# Reshaping a nanobody interface on a Cro/CI family regulator

The starting design is a nanobody modelled against a mostly helical surface of a Cro/CI family transcriptional regulator.

Target sequence: MGLLEYIRPMTSEQLEAFAFGCGTTPGQIKQVAYGRRASAELAIRIDIASGAAVTCEDIRPDVDWGYLRNSNDSNKAA

Starting nanobody: QVQLVESGGGVVQPGRSLRLSCAASGFSSKYPVMGWYRQAPGKQRELVASIPVVNDFANYADSVKGRFTISRDNSKNTMYLQMNSLKPEDTAVYYCAKFDFSRSGPVFSYWGQGTQVTVSS

In silico complex, binder last:
């Protein structure tokens, strides 16, 4: 789900709570929803705070999230 | 069903402390954000402090930073607001709020009935 679609039905208080759950401001969340580039850290926080309704892949498709997810797990036996 | 019950309000002199409690019950999403809001007579409701369950970053209104501390006891499903160095301008009805952010899109907001805090000499 896109971030704009996810936040569009929120009241101002709900958006404020969501943004604080991401460690940012409502203004920053709106800018990202309208296309401003988010940091990878913020993309992760949005993914977590939305319960993966909006994924870090949705926010930053340019980042190789698959590589990052496997770097800690892939070396246990190999 | 989510229910929020505030307690701990009262009348105190300036410079004193109060501790508010918010007992939450009912089913909740995995990643709620909880917080305290307040509304003084003739003013709009404003955020005082919030604490998400996913990280430990508490957020505070500038007017209360350094004086108020929000905390959470997940084993008791209870949120607290420690209010130190109270001022007359802190006089308001204080509300506990919970915001459930769901994977399927709807956001649910839950509010307590409020507890009165009055700071007067």
């Amino acid at each position: 789900m896109g971030l704009l679609e996810y936040i569009r039905p929120m009241t101002s208080e709900q958006l404020e709570a969501f943004a604080f759950g991401c460690g940012t401001t409502p203004g920053q969340i709106k800018q990202v929803a309208y296309g401003r580039r988010a940091s990878a850290e913020l993309a992760i926080r949005i993914d977590i705070a939305s319960g993966a309704a909006v994924t870090c892949e949705d926010i930053r498709p340019d980042v190789d999230w698959g590589y990052l997810r496997n770097s800690n797990d892939s070396n246990k036996a190999a | 069903q989510v229910q929020l019950v505030e307690s701990g309000g009262g009348v105190v002199q300036p410079g004193r402390s109060l501790r508010l409690s918010c007992a939450a019950s009912g089913f909740s999403s995995k990643y709620p954000v909880m917080g305290w809001y307040r509304q003084a007579p003739g003013k709009q409701r404003e955020l005082v402090a919030s604490i998400p369950v996913v990280n430990d970053f508490a957020n505070y209104a500038d007017s209360v930073k350094g004086r108020f501390t929000i905390s959470r006891d997940n084993s008791k499903n209870t949120m607290y607001l420690q209010m130190n160095s109270l001022k007359p301008e802190d006089t308001a009805v204080y509300y506990c709020a919970k915001f459930d952010f769901s994977r399927s899109g709807p956001v649910f907001s839950y509010w307590g009935q409020g507890t009165q805090v009055t700071v007067s000499s």

All structures and outcomes here are computed rather than measured, so real binding may differ. Numbering is sequential along each chain, not by an antibody scheme, and substitutions always refer to the binder.

In CDR3, F99 lies against target E13, Q14 and A17, F101 covers target M10, A17 and F18, and V107 meets target M10 and Q14. Binder S109 hydrogen-bonds to target Q14, and binder S102 makes a backbone hydrogen bond to target Y6.

From CDR1 and CDR2, Y31 and V54 touch target I48, while V33, P52 and N59 meet target A17, G21 and F20, respectively. Framework L47 rests on target E16 and F20. Target E13 forms a salt bridge with binder R45 and contacts binder W111. This design is the initial lead.

## CDR3 and the surface around target A17

Round 1 tries Y31F/F101L/V107I, which the calculation disfavors. The original residues cover target I48 and the patch around target M10 and F18. Although the changes look conservative, the variant cannot be placed reliably, and the current lead stands.

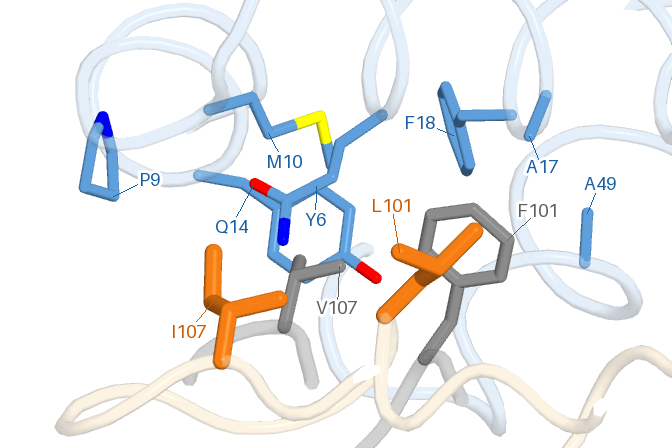
F101L/V107I near target M10, Q14, A17 and F18, with old side chains gray, new ones orange and target residues blue. In every panel, a dashed line is a polar contact in that particular model; the text follows the consensus of the predictions, so the two can differ.

In round 2, F57V/F99I/S102E is predicted to weaken binding. The smaller I99 keeps target Q14 and A17 but loses E13, E102 lacks the backbone bond to target Y6, and V57 gives up a faint contact with target R45. Any of these losses could contribute.

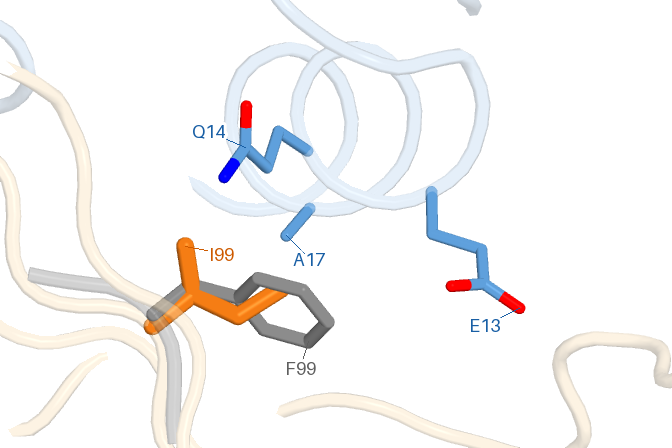
F99I beside target E13, Q14 and A17.

Round 3, Y31R/N59L/V107Y, leaves predicted binding about unchanged. Y107 lies against target Y6, P9 and M10 and adds hydrogen bonds to target Y6 and Q14. L59 keeps target F20, but R31 only grazes target I48. Gains and losses may cancel, and the substitutions are not kept.

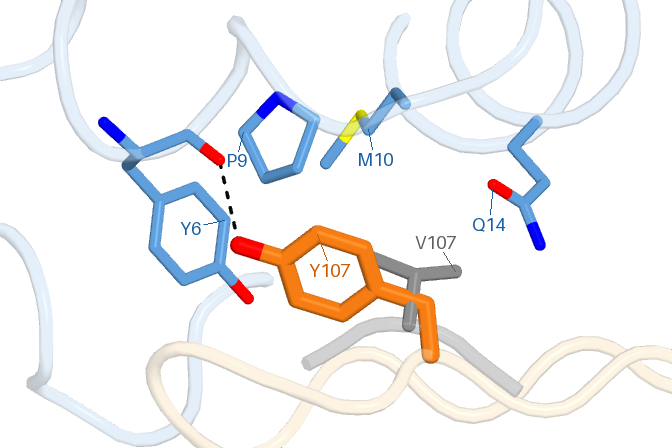
V107Y with target Y6, P9, M10 and Q14.

Round 4 introduces V54W/F99R/G105F and is strongly disfavored. No dependable complex emerges. Positions 54 and 105 gain considerable bulk, and a charge replaces the ring over target A17, so crowding or lost nonpolar packing may be responsible.

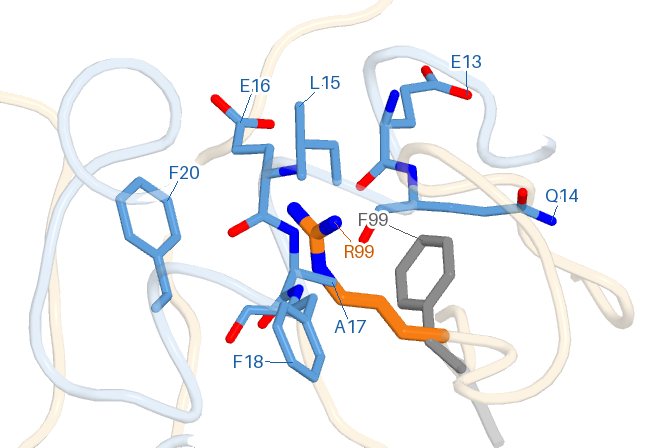
F99R, overlaid on the earlier design's pose, near target E13, Q14 and A17.

For round 5, N59M/F101V/V107L is predicted to weaken binding greatly. The new contacts are uncertain, but valine is probably too short to span target M10, A17 and F18 as binder F101 does.

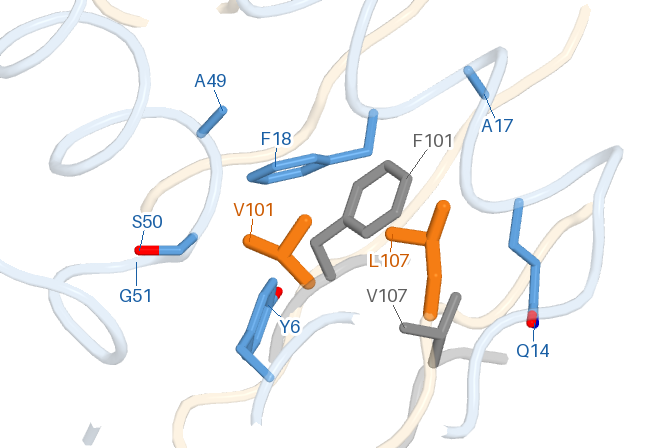
F101V/V107L near target Y6, Q14, A17 and F18.

The calculation strongly disfavors Y31F/S109H in round 6 and finds no convincing placement. One change removes a hydroxyl from the ring on target I48, while the other replaces the small hydrogen-bond partner of target Q14. Their effects cannot be separated.

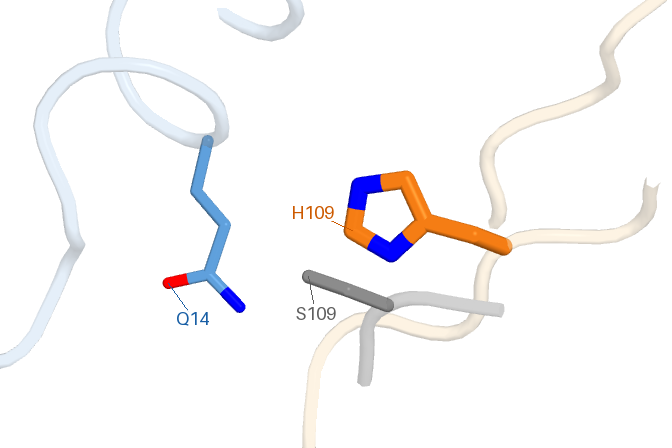
S109H beside target Q14.

## CDR2 and the CDR3 contact with target Y6

Round 7 tries N55L/F57I/S102L, which is predicted to strengthen binding. Where N55 only brushes target G21, L55 lightly touches target F20 through G23 and R45. I57 has no stable contact, and L102 retains the backbone bond to target Y6. Broader nonpolar coverage may help, though such light contacts explain little. This variant becomes the current lead.

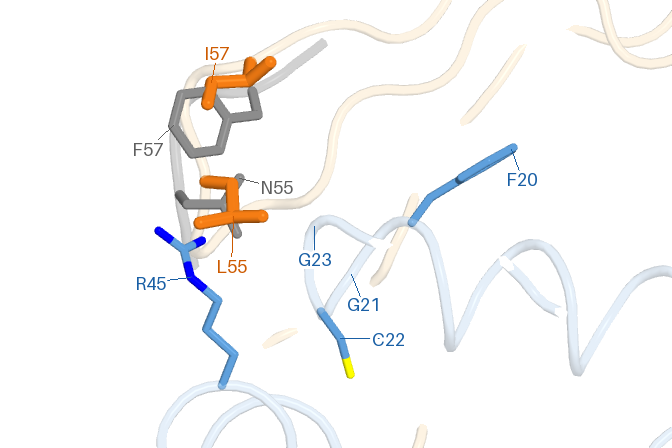
N55L/F57I near target F20, G21, C22, G23 and R45.

In round 8, L55D/A58T/L102G is disfavored. D55 gains a salt bridge with target R45, T58 grazes target F20, and G102 keeps the bond to target Y6. The new charge pair apparently fails to offset the loss of two leucines, or perhaps the flexibility that glycine adds.

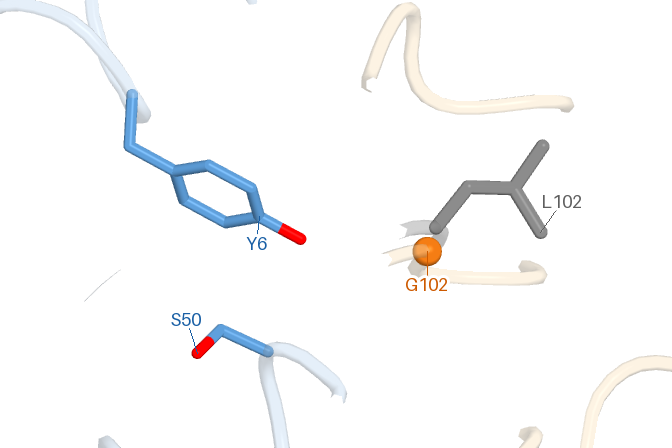
L102G with target Y6 and S50.

Round 9, P52N/L55N/L102S, is expected to weaken binding. Position 52 shifts from target G21 to F20, which binder V33 and S50 now also contact. However, N55 disengages and S102 loses the bond to target Y6. The result again suggests that the leucines are useful, although losing proline may also matter.

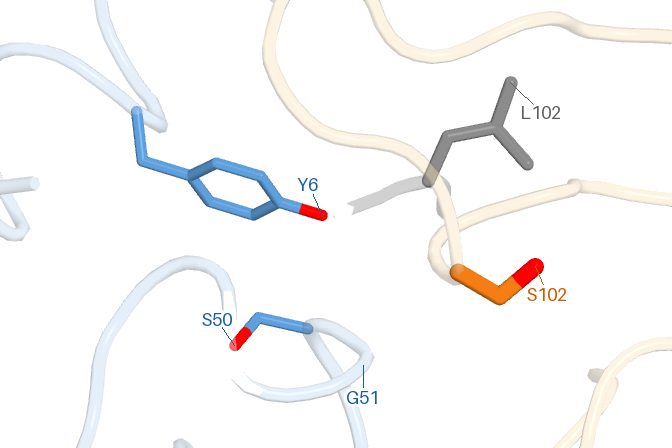
L102S near target Y6, S50 and G51.

## The loops over target A17, F18 and F20

P52N/V54G/F99Y, in round 10, is heavily disfavored. It alters residues resting on target G21, I48 and the helix around A17, and leaves the binding geometry unresolved. Removing proline while adding glycine could make CDR2 too flexible.

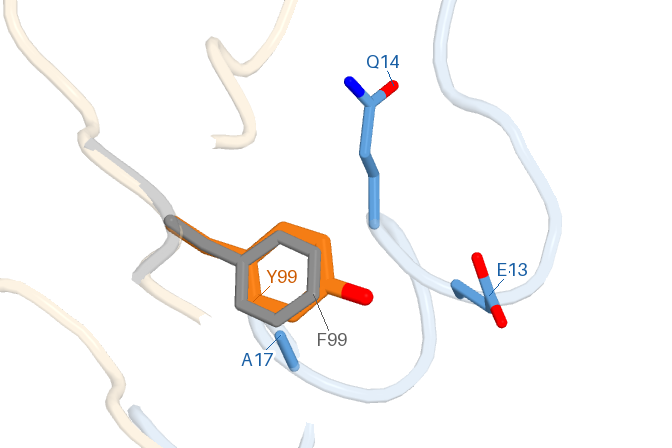
F99Y, overlaid on the earlier design's pose, beside target E13, Q14 and A17.

Round 11 brings F101R/R103K/G105A, predicted to weaken binding sharply. In the current lead, R103 touches target A53 and G105 skims target Y6. The variant has no trustworthy pose, plausibly because position 101 now brings a charge to the nonpolar patch of target M10, A17 and F18.

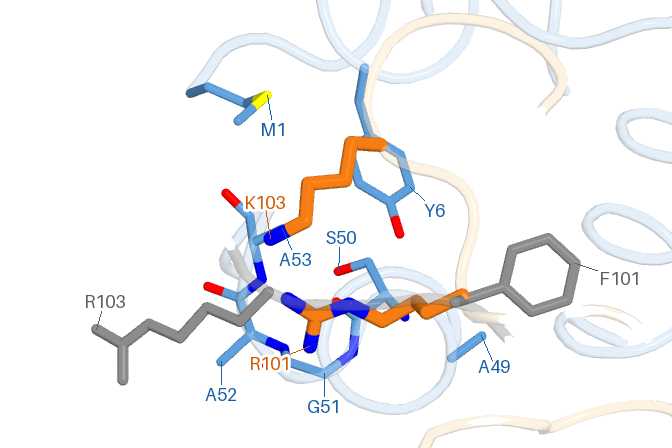
F101R/R103K, overlaid on the earlier design's pose, near target Y6 and A49 through A53.

In round 12, V33L/S50W/L55M is strongly disfavored, and its contacts cannot be assigned. Binder V33 already sits against target A17 and binder S50 borders target F20, so leucine and especially tryptophan may overfill the space.

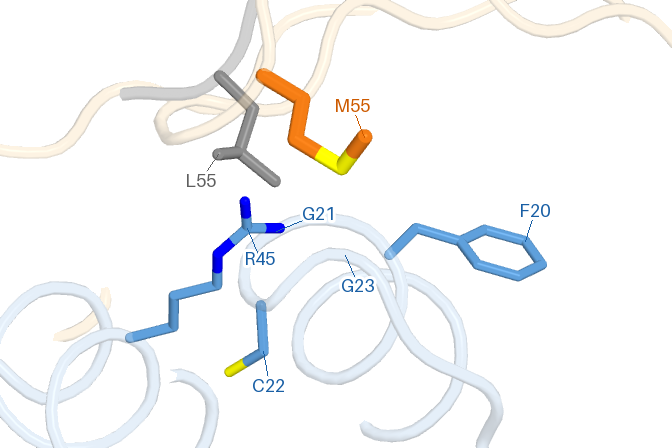
L55M beside target F20 through G23 and R45.

Round 13 tests N59S/F101I, and predicted binding is much weaker. Serine shortens a side chain that meets target F20, while isoleucine removes the ring against target F18. Once more, a variant lacking F101 cannot be docked with confidence, suggesting that hydrophobicity alone is insufficient there.

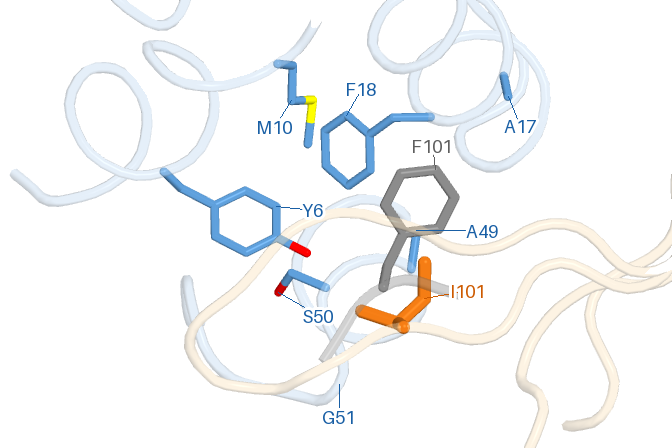
F101I near target M10, A17 and F18.

The calculation favors S50T/V54A in round 14. With its extra methyl group, T50 turns a marginal contact with target F20 into steady packing. A54 gives up valine's packing on target I48 and only skims that residue and target G21. Either filling one gap or easing the fit nearby could help. Both substitutions join the current lead.

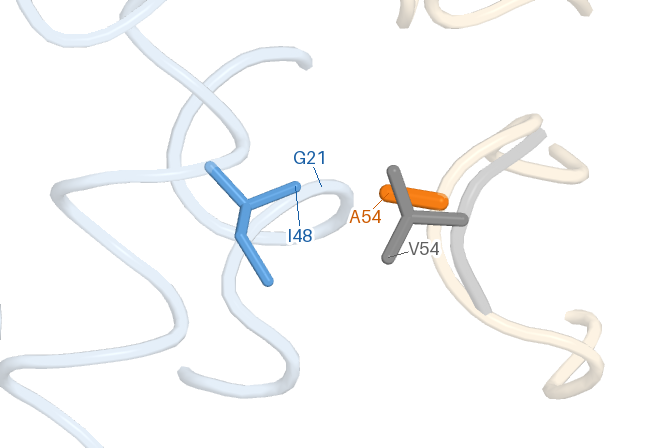
V54A with target G21 and I48.

## Around target G21 and the flanks of CDR3

Round 15, S28T/P52D/S109D, is predicted to weaken binding substantially. T28 stays off the interface, and D109 preserves the hydrogen bond to target Q14. D52 has less contact with target G21 than proline does, and binder L55 loses the packing it now has on target C22 and R45, pointing to a disturbed CDR2.

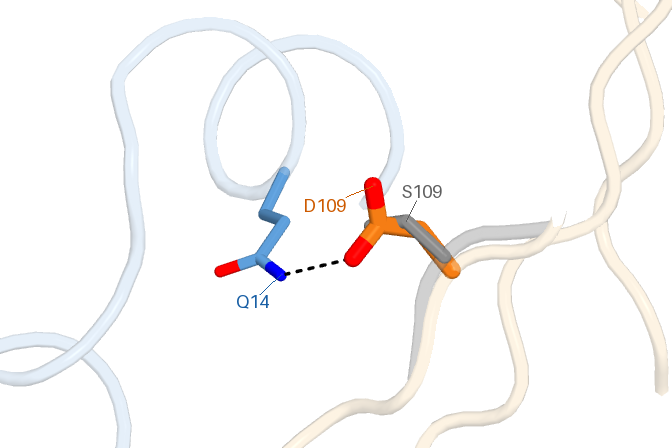
S109D beside target Q14.

In round 16, P52D/P106A/S109D is disfavored. D52 and D109 keep their target partners, G21 and Q14, and position 106 remains out of contact. Binder F101 and R103 gain contacts, but L55 again leaves target C22. The cost of shielding new carboxylates from water may outweigh the gains.

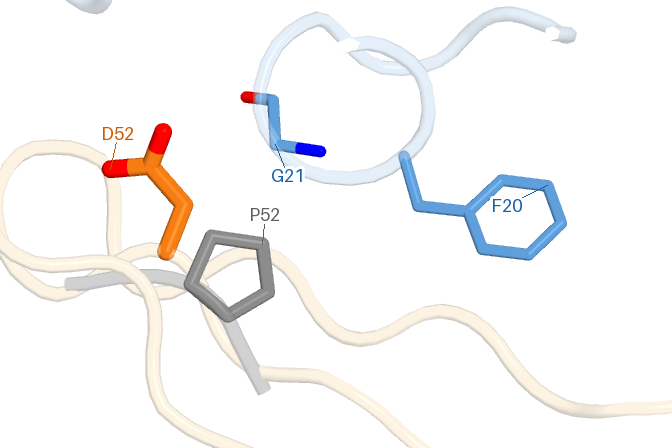
P52D near target F20 and G21.

Round 17 pairs P52D/V53I and is strongly disfavored. Position 52 moves from target G21 to F20, while position 53 still makes no lasting contact. Binder L55 loses target C22, and binder R103 no longer packs against target A52. Aspartate at 52 thus looks unfavorable even without S109D, though it is never tested alone.

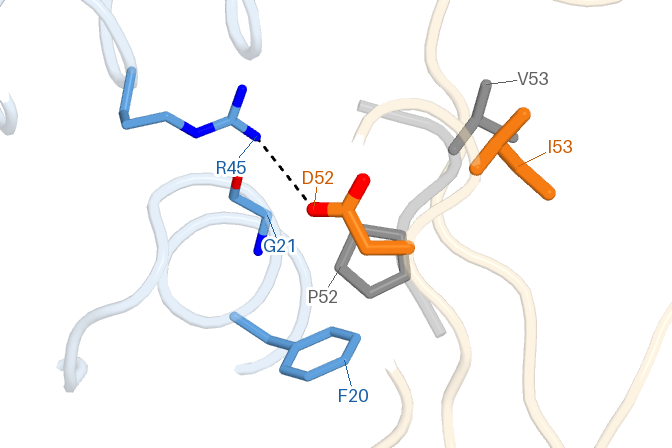
P52D/V53I near target F20, G21 and R45.

With P52M/R103T in round 18, the calculation is essentially neutral. M52 keeps target G21 and reaches A49, while T103 hydrogen-bonds to the backbone of target G51 instead of A52. Binder L55 and I57 find new contacts, but T50 loses target F20 and L55 loses target C22. The trade appears even, and the current lead stays.

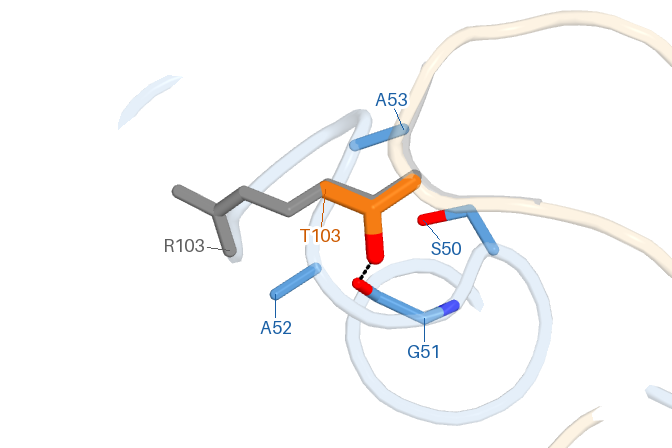
R103T beside target S50, G51, A52 and A53.

## What this target wants from a binder

The best design comes from round 14 and carries S50T/V54A/N55L/F57I/S102L. It is strongly favored over the start, with moderate confidence in its predicted interface.

Final nanobody: QVQLVESGGGVVQPGRSLRLSCAASGFSSKYPVMGWYRQAPGKQRELVATIPVALDIANYADSVKGRFTISRDNSKNTMYLQMNSLKPEDTAVYYCAKFDFLRSGPVFSYWGQGTQVTVSS

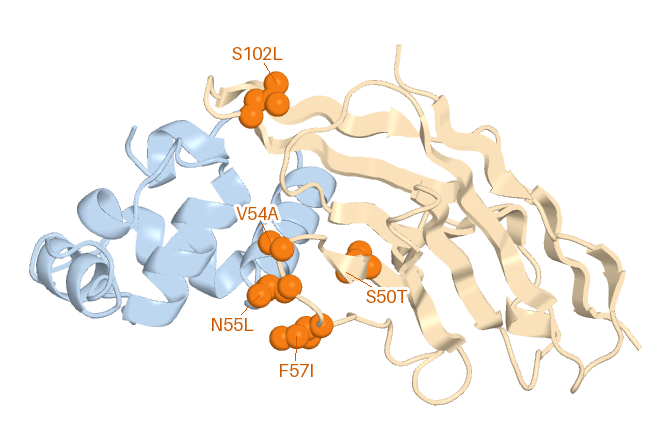
The whole final complex, with the target pale blue, the binder pale orange and side chains that differ from the start as orange spheres.

The predictions favor phenylalanines at binder 99 and 101, covering the target surface from M10 to F18. Around them, they support keeping binder R45 paired with target E13, a small hydrogen-bonding residue at 109 for target Q14, and the backbone bond from L102 to target Y6. Binder R103 reaches the target backbone at A52, although threonine is tolerated alongside P52M.

In CDR2, the predictions favor modest, largely nonpolar side chains: T50 against target F20, P52 against target G21, and L55 against target C22 and R45, accompanied by A54 and I57. They disfavor variants that replace either central phenylalanine, put aspartate or asparagine at 52, or put tryptophan at 50 or 54. An added salt bridge or hydrogen bond does not guarantee better predicted binding. Because every round combines substitutions, these preferences for individual positions remain inferences.